A protein surface that mixes long, positively charged side chains with exposed hydrophobic ones poses a double problem: a binder has to cover the nonpolar patches while compensating for the water it strips from the charges. The site studied here, on a response regulatory domain-containing protein from Arcobacteraceae, was of this kind. All structures and effects below came from computation, and none from experiment.

Target sequence: MQCLIIEDDNYKSEHLQNILQEYFDLSVEIKTAYKSGLIEALKPKYDFILLDMSMLTFDISSQEKGGRPRHFAGKEIMLQMKRRNVLTPVIIITQFENFGEDTEKINLIDLTKQLKDIGYQGYKKTIFYNMTKNEWQDELIETICSIQGDKK

Starting minibinder, 94 residues: MSIEEKIIFLPKVVKILEKRFAILEKKVKKNPKKYQQELEDFEEEVLDNADVALLIMISDEATKEQKAQAEKLFESLSDILENIWYLEVVYYNQ

Folding the sequences together gives this model.
């Protein structure tokens, strides 16, 4: 089983990888920026994707500083997957705060509605990541087990 | 259209879309209900052009320079999309 994680926070991506490898026998590919994540998500080689909502535009290197933060990066990636008829299951894993400009907040219910409204058939669920609680981990594991059971 | 023709045409379209968005954004802020459908139609138009840029970015037939130019155009189109989605959250998600 192959999983793609698209997440620019190294601590969060390592934490997710450790949880997945504790419960499943799988390989993990990690992309840390919007552009590299988008290109990789369009490949039909993954059994599922863990996708954050916000990330930097470009990978950081000696010649690149990452570009601007993209607060709707996860929405855009799912929309592009839909428009190209990619069917890979997607689980959004996000922390709730700081979507959009600093004077307005979106709540998790509004975000979930927008993601469902895309109509991407591979969209499975939005899970709220929390470093100090573990209930979301059980939800993540259950969702991945459901994806394994739905194979045609 | 060939990749060469798309690379010549798309920068002009992106400039036009940026100007049209600036006008539409003001309209949406003044009368959100009246302009909701126009914003949705505009979003689809921006997405159609982002598709063109993305196809060049991932093409085996595109040169390195064509891919780099398409990436810049895709970034500009994605910036418009992010601003559209921000307006949708603020004015239409309630």

The binder met the target mainly through its second and third helices. Each mutant was built on the parent sequence, meaning the best design up to that point, and compared with it. All mutations were in the binder.

Following N83D/W85F, the binder was predicted to bind more tightly. On helix 3, N83 had lacked a steady partner, whereas aspartate formed a salt bridge with target R68. The smaller ring of F85 covered the same target residues as tryptophan had: F72, K75, E76 and L79. Either mutation could have supplied the gain, and both entered the parent sequence.

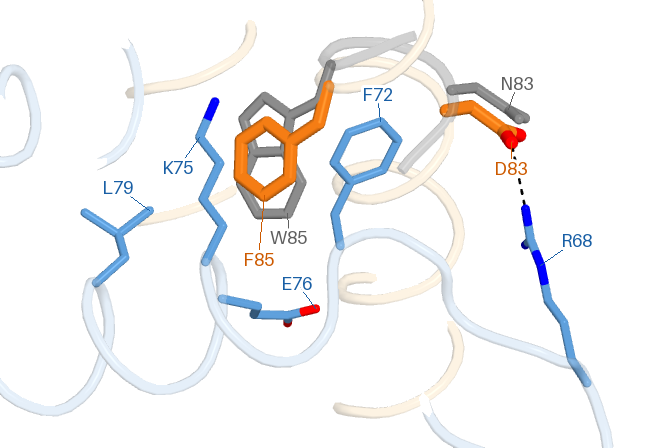
W85F and N83D near target R68, F72, K75, E76 and L79, with old side chains gray, new ones orange and target residues blue. Throughout, dashed lines are the polar contacts of just the one model drawn; only those that persist from model to model count as bonds in the text.

Our calculations indicated that D51A/E82Y strongly disfavored complex formation. D51, on helix 2, had paired with target R83. E82, on helix 3, had lain against the target's R68–F72 loop, hydrogen bonding to the backbone of H71 and F72. With both carboxylates gone, the binder could not be placed reliably, and the two losses could not be separated.

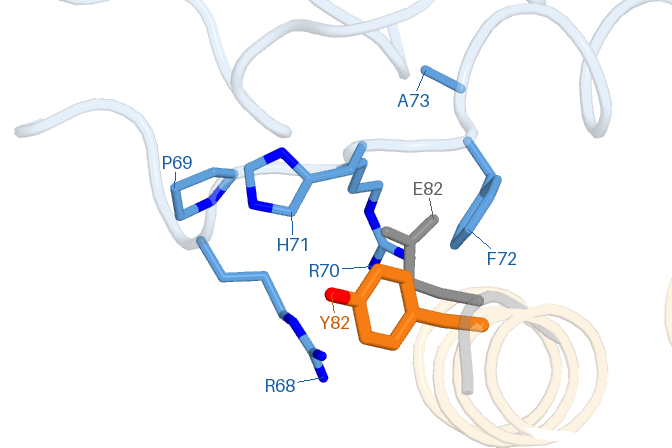
E82Y beside the target loop from R68 to A73.

The predicted affinity conferred by L47F trailed that of the parent sequence. This helix 2 leucine had rested on target L79 and R83, and phenylalanine reached Q80 as well. The added contact brought no benefit, perhaps because a rigid ring fitted the space less comfortably.

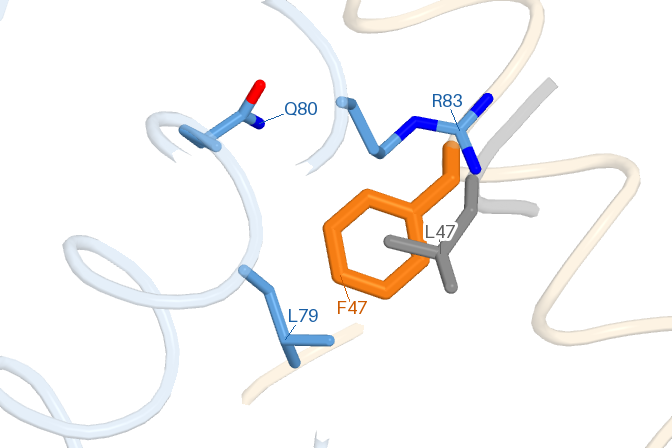
L47F with target L79, Q80 and R83.

The F85M/Q94G mutant engaged the target less strongly in the model than the parent sequence did. Methionine kept target F72, K75 and E76 but lost L79, while position 94, at the binder's end, made no steady contact in either form. Loss of the flat aromatic face was the likelier cause, though it was not tested alone.

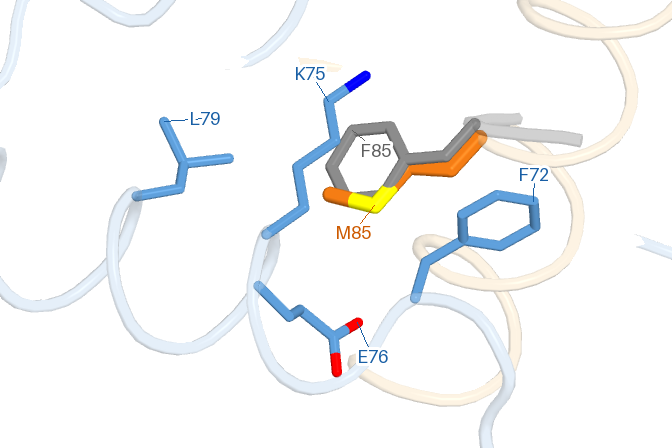
F85M with target F72, K75, E76 and L79.

E82D against the parent sequence came out much weaker in the prediction. Aspartate kept the backbone hydrogen bonds to target H71 and F72 and formed a salt bridge with R68. However, it gave up glutamate's packing along the loop and sat near the like charge of target E76, which may have been costly in this background.

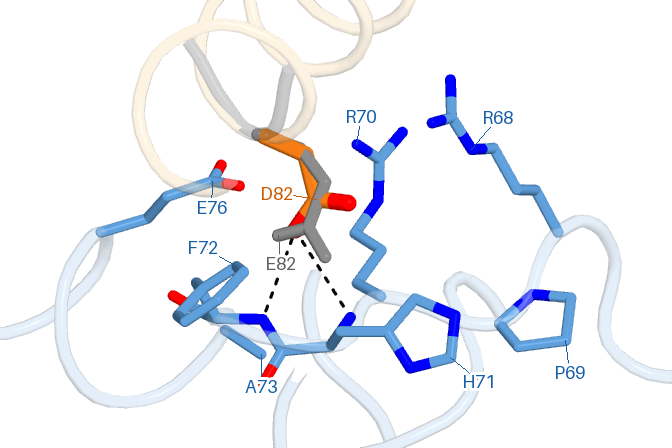
E82D with the target's R68–A73 loop and E76.

After E71D/E82F, binding was expected to be far weaker. E71, on helix 3, had formed a salt bridge with target K35, and the mutant yielded no trustworthy pose in which to assess its shorter replacement. Phenylalanine at 82 could not have made the side-chain hydrogen bonds to the target loop, a plausible but unisolated cause.

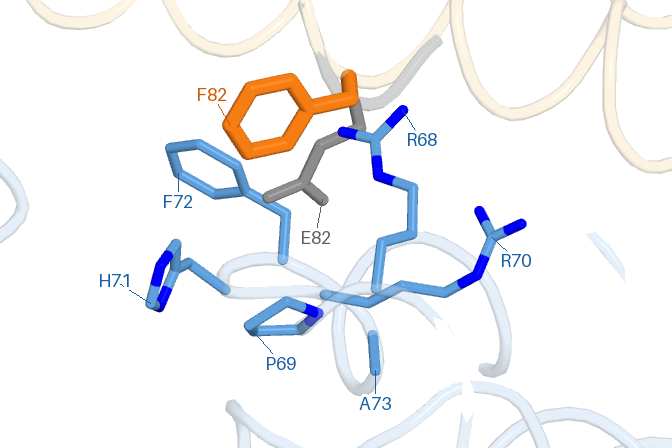
E82F beside target residues R68 to A73.

The calculations indicated that E71S favored complex formation. Serine traded the packing and salt bridge with target K35 for a hydrogen bond, and binder E82 gained contact with target H71. Exposed salt bridges are often worth little, and the small side chain may have let helix 3 settle better. E71S was carried forward.

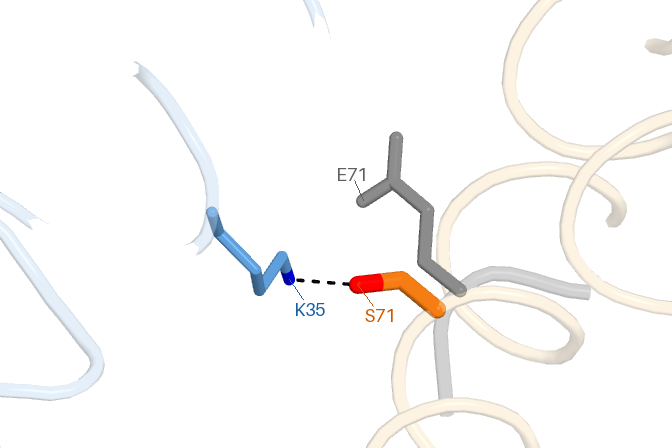
E71S with target K35.

The computed affinity of L54Y/D79Y fell far below that of the parent sequence. L54, on helix 2, had nestled against target L42, Q80 and R84, and D79, on helix 3, had bridged target R68 and R70. No dependable pose emerged. Crowding at the first position and loss of charge at the second were both possible causes.

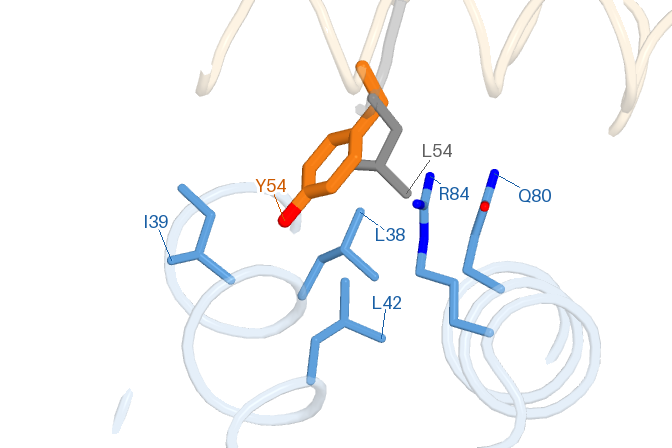
L54Y with target L38, I39, L42, Q80 and R84.

The L47F/Y86W mutant was modelled as engaging the target much less strongly. F47 again added target Q80. On helix 3, Y86 had lain on target G100 and E101, whereas tryptophan shifted toward H71, F72 and G100, and binder E82 lost its packing on H71. The larger ring may have disturbed its neighbor, although L47F had already been unfavorable alone.

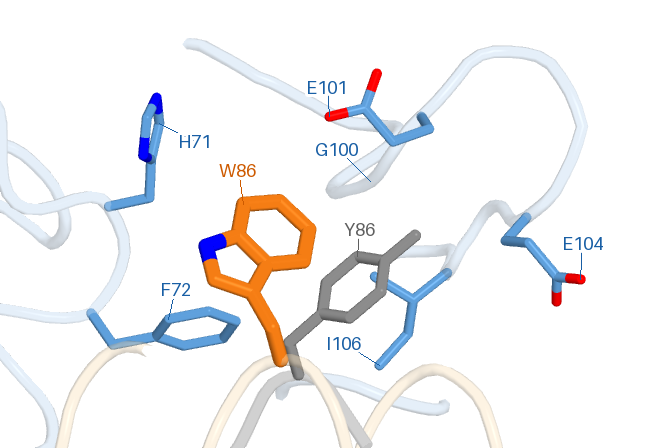
Y86W with target H71, F72, G100, E101, E104 and I106.

E61K was far weaker than the parent sequence, by prediction. Neither residue at this binder loop position touched the target steadily, so direct contacts did not explain the result. Elsewhere, binder L47 lost target L79 and binder Y86 lost target G100. Adding positive charge opposite an arginine-rich site may have contributed.

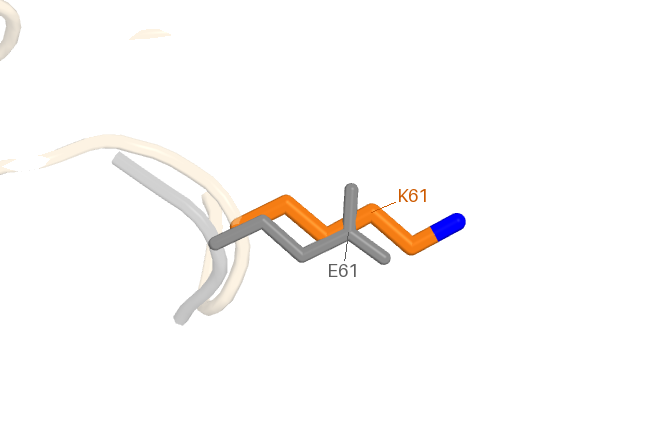
E61K, with no target residue close enough to be drawn.

Following D83R, the binder was predicted to bind about as tightly as the parent sequence. The salt bridge to target R68 disappeared, and arginine found no steady partner. Binder E82 took over the pairing with R68 and binder E75 paired with target K35, possibly offsetting this and other lost contacts. D83 was retained, but its bridge appeared dispensable.

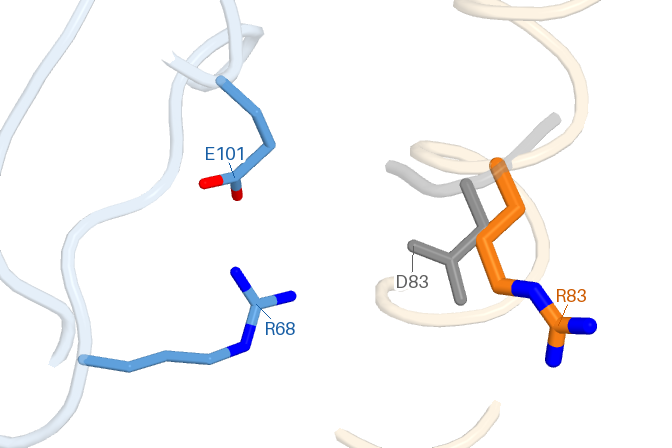
D83R with target R68 and E101.

Our calculations showed E82W strongly disfavoring the complex. No credible pose remained once an indole replaced the glutamate that had hydrogen bonded to the backbone of target H71 and F72. As a single mutation, it suggested that the aromatic residues at 82 could also have accounted for the losses in the earlier double mutants.

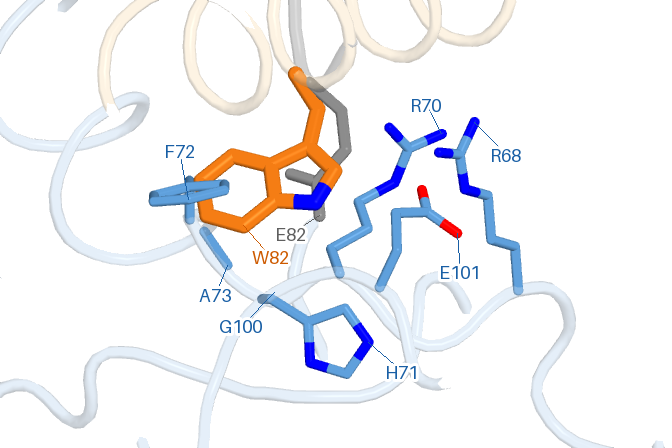
E82W laid onto the earlier design's pose, with target R68, R70, H71, F72, A73, G100 and E101.

The affinity predicted for L54Y/F74Y was lower than that of the parent sequence. The binder adopted a different pose, with Y54 on target K75 and L79 instead of L42, Q80 and R84. F74, on helix 3, had covered target Y34, L38 and Q80, whereas Y74 hydrogen bonded to E76. The original patch seemed to accommodate this larger, more polar pair poorly.

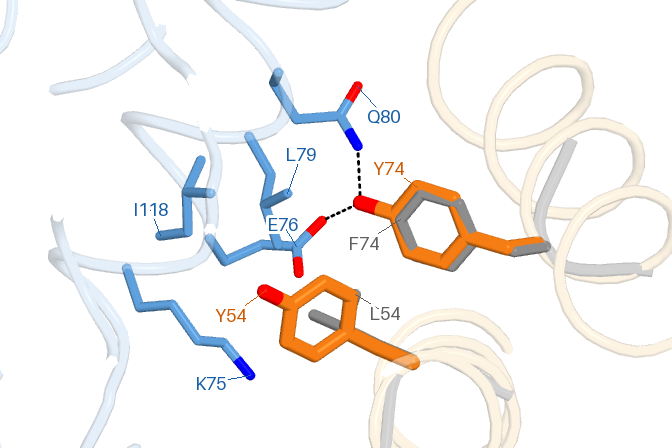
L54Y and F74Y, with the old binder laid onto the new pose, near target K75, E76, L79, Q80 and I118.

The Y86E mutant engaged the target far less strongly in the calculations. Tyrosine's packing on target G100 and E101 vanished, glutamate made no steady contact, and the pose changed. An acid was probably a poor match for a spot beside E101, however basic the rest of the site.

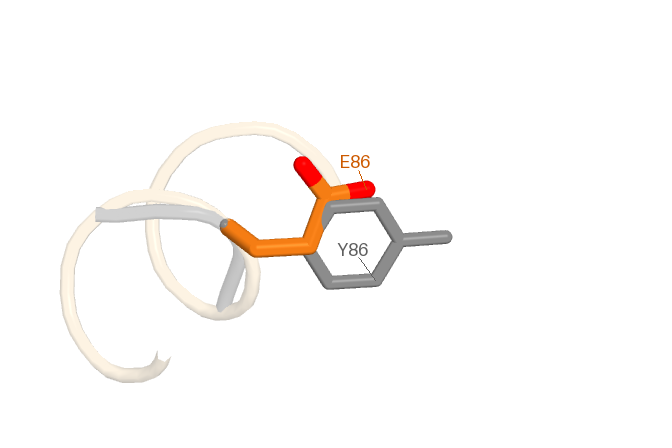
Y86E, with the old binder laid onto the new pose and no target residue close enough to be drawn.

E44R/F85P ranked as weaker than the parent sequence in the prediction. On helix 2, arginine lost the salt bridge that E44 had made with target R83. P85 kept target F72 and gained a backbone hydrogen bond with Q114, but left K75 and E76. Proline also tends to distort helices, so either mutation could have been responsible.

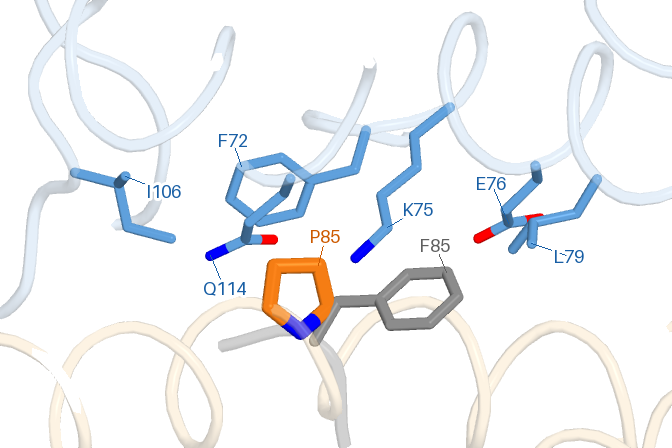
F85P with target F72, K75, E76, L79, I106 and Q114.

With E44Y/L47I, the binder was expected to bind much less tightly. Tyrosine gave up the salt bridge to target R83, and isoleucine touched R83 but no longer L79. Binder D51 also lost its bridge to R83, suggesting that these helix 2 residues held the arginine cooperatively.

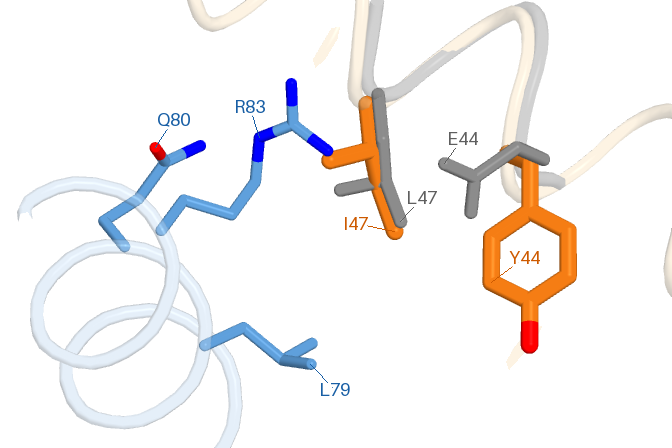
L47I and E44Y with target L79, Q80 and R83.

The calculations indicated that E75Y/S78Q, both on helix 3, disfavored complex formation. E75 had touched target F58, and tyrosine extended this to Y34, K35 and T57, with a backbone hydrogen bond to R70. Q78 kept serine's hydrogen bond to target Y34 but lost the one to E76. The wider coverage may not have repaid that loss and the removal of a negative charge.

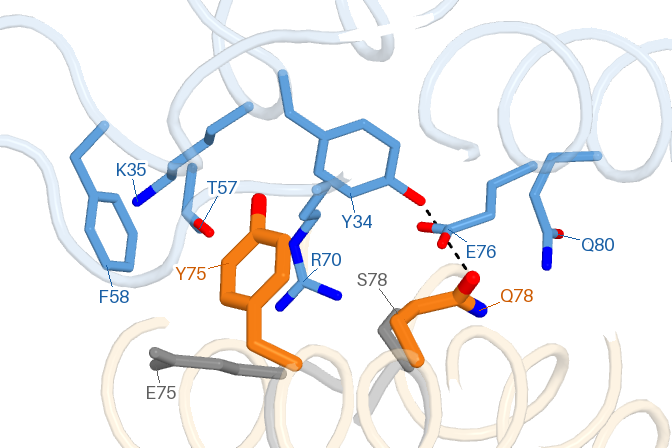
E75Y and S78Q with target Y34, K35, T57, F58, R70, E76 and Q80.

The predicted affinity conferred by L55D/E82D exceeded that of the parent sequence. L55, on helix 2, had only grazed target R84, whereas aspartate formed a salt bridge with it. D82 kept the backbone hydrogen bonds to target H71 and F72, paired with R68 and packed on R70, this time without a close approach to E76. E82D alone had been strongly unfavorable, but that was before E71S, so the reversal could not be assigned to L55D alone. Both mutations were kept.

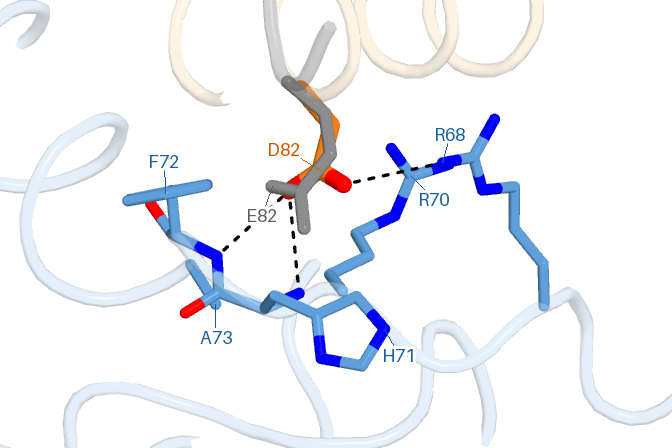
E82D with target R68, R70, H71, F72 and A73.

This mutant was the best design overall. It carried L55D/E71S/E82D/N83D/W85F and was predicted to bind far better than the starting binder, with a confidently modelled interface.

Final sequence: MSIEEKIIFLPKVVKILEKRFAILEKKVKKNPKKYQQELEDFEEEVLDNADVALDIMISDEATKEQKAQASKLFESLSDILDDIFYLEVVYYNQ

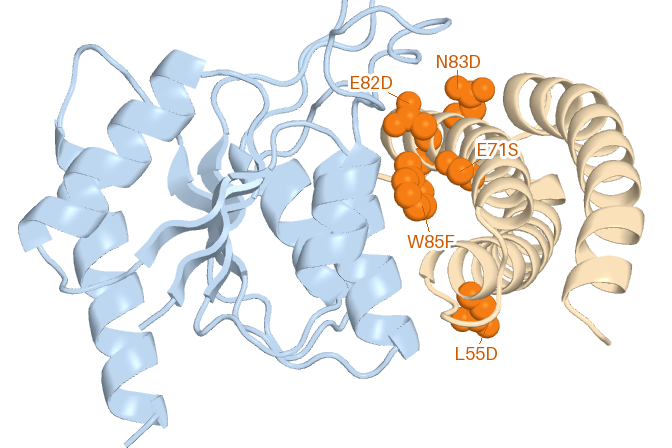
The whole final complex, with the target pale blue, the binder pale orange and side chains that differ from the start shown as orange spheres.

Overall, the predictions favored a binder with acids facing the target's arginines: E44, D48 and D51 around target R83, D55 at target R84, and D79 and a carboxylate at 82 against the target's R68–F72 loop. Position 82 appeared to need hydrogen bonds to that loop's backbone, with the choice of aspartate or glutamate depending on background. Between the charges, the favored binder residues were leucines at 47 and 54, phenylalanines at 74 and 85, and tyrosine at 86, with serines at 71 and 78 providing short hydrogen bonds. The predictions argued against aromatics at 82, an acid at 86, lysine at 61, and enlarging side chains that already fitted, even when the extra bulk touched more of the target.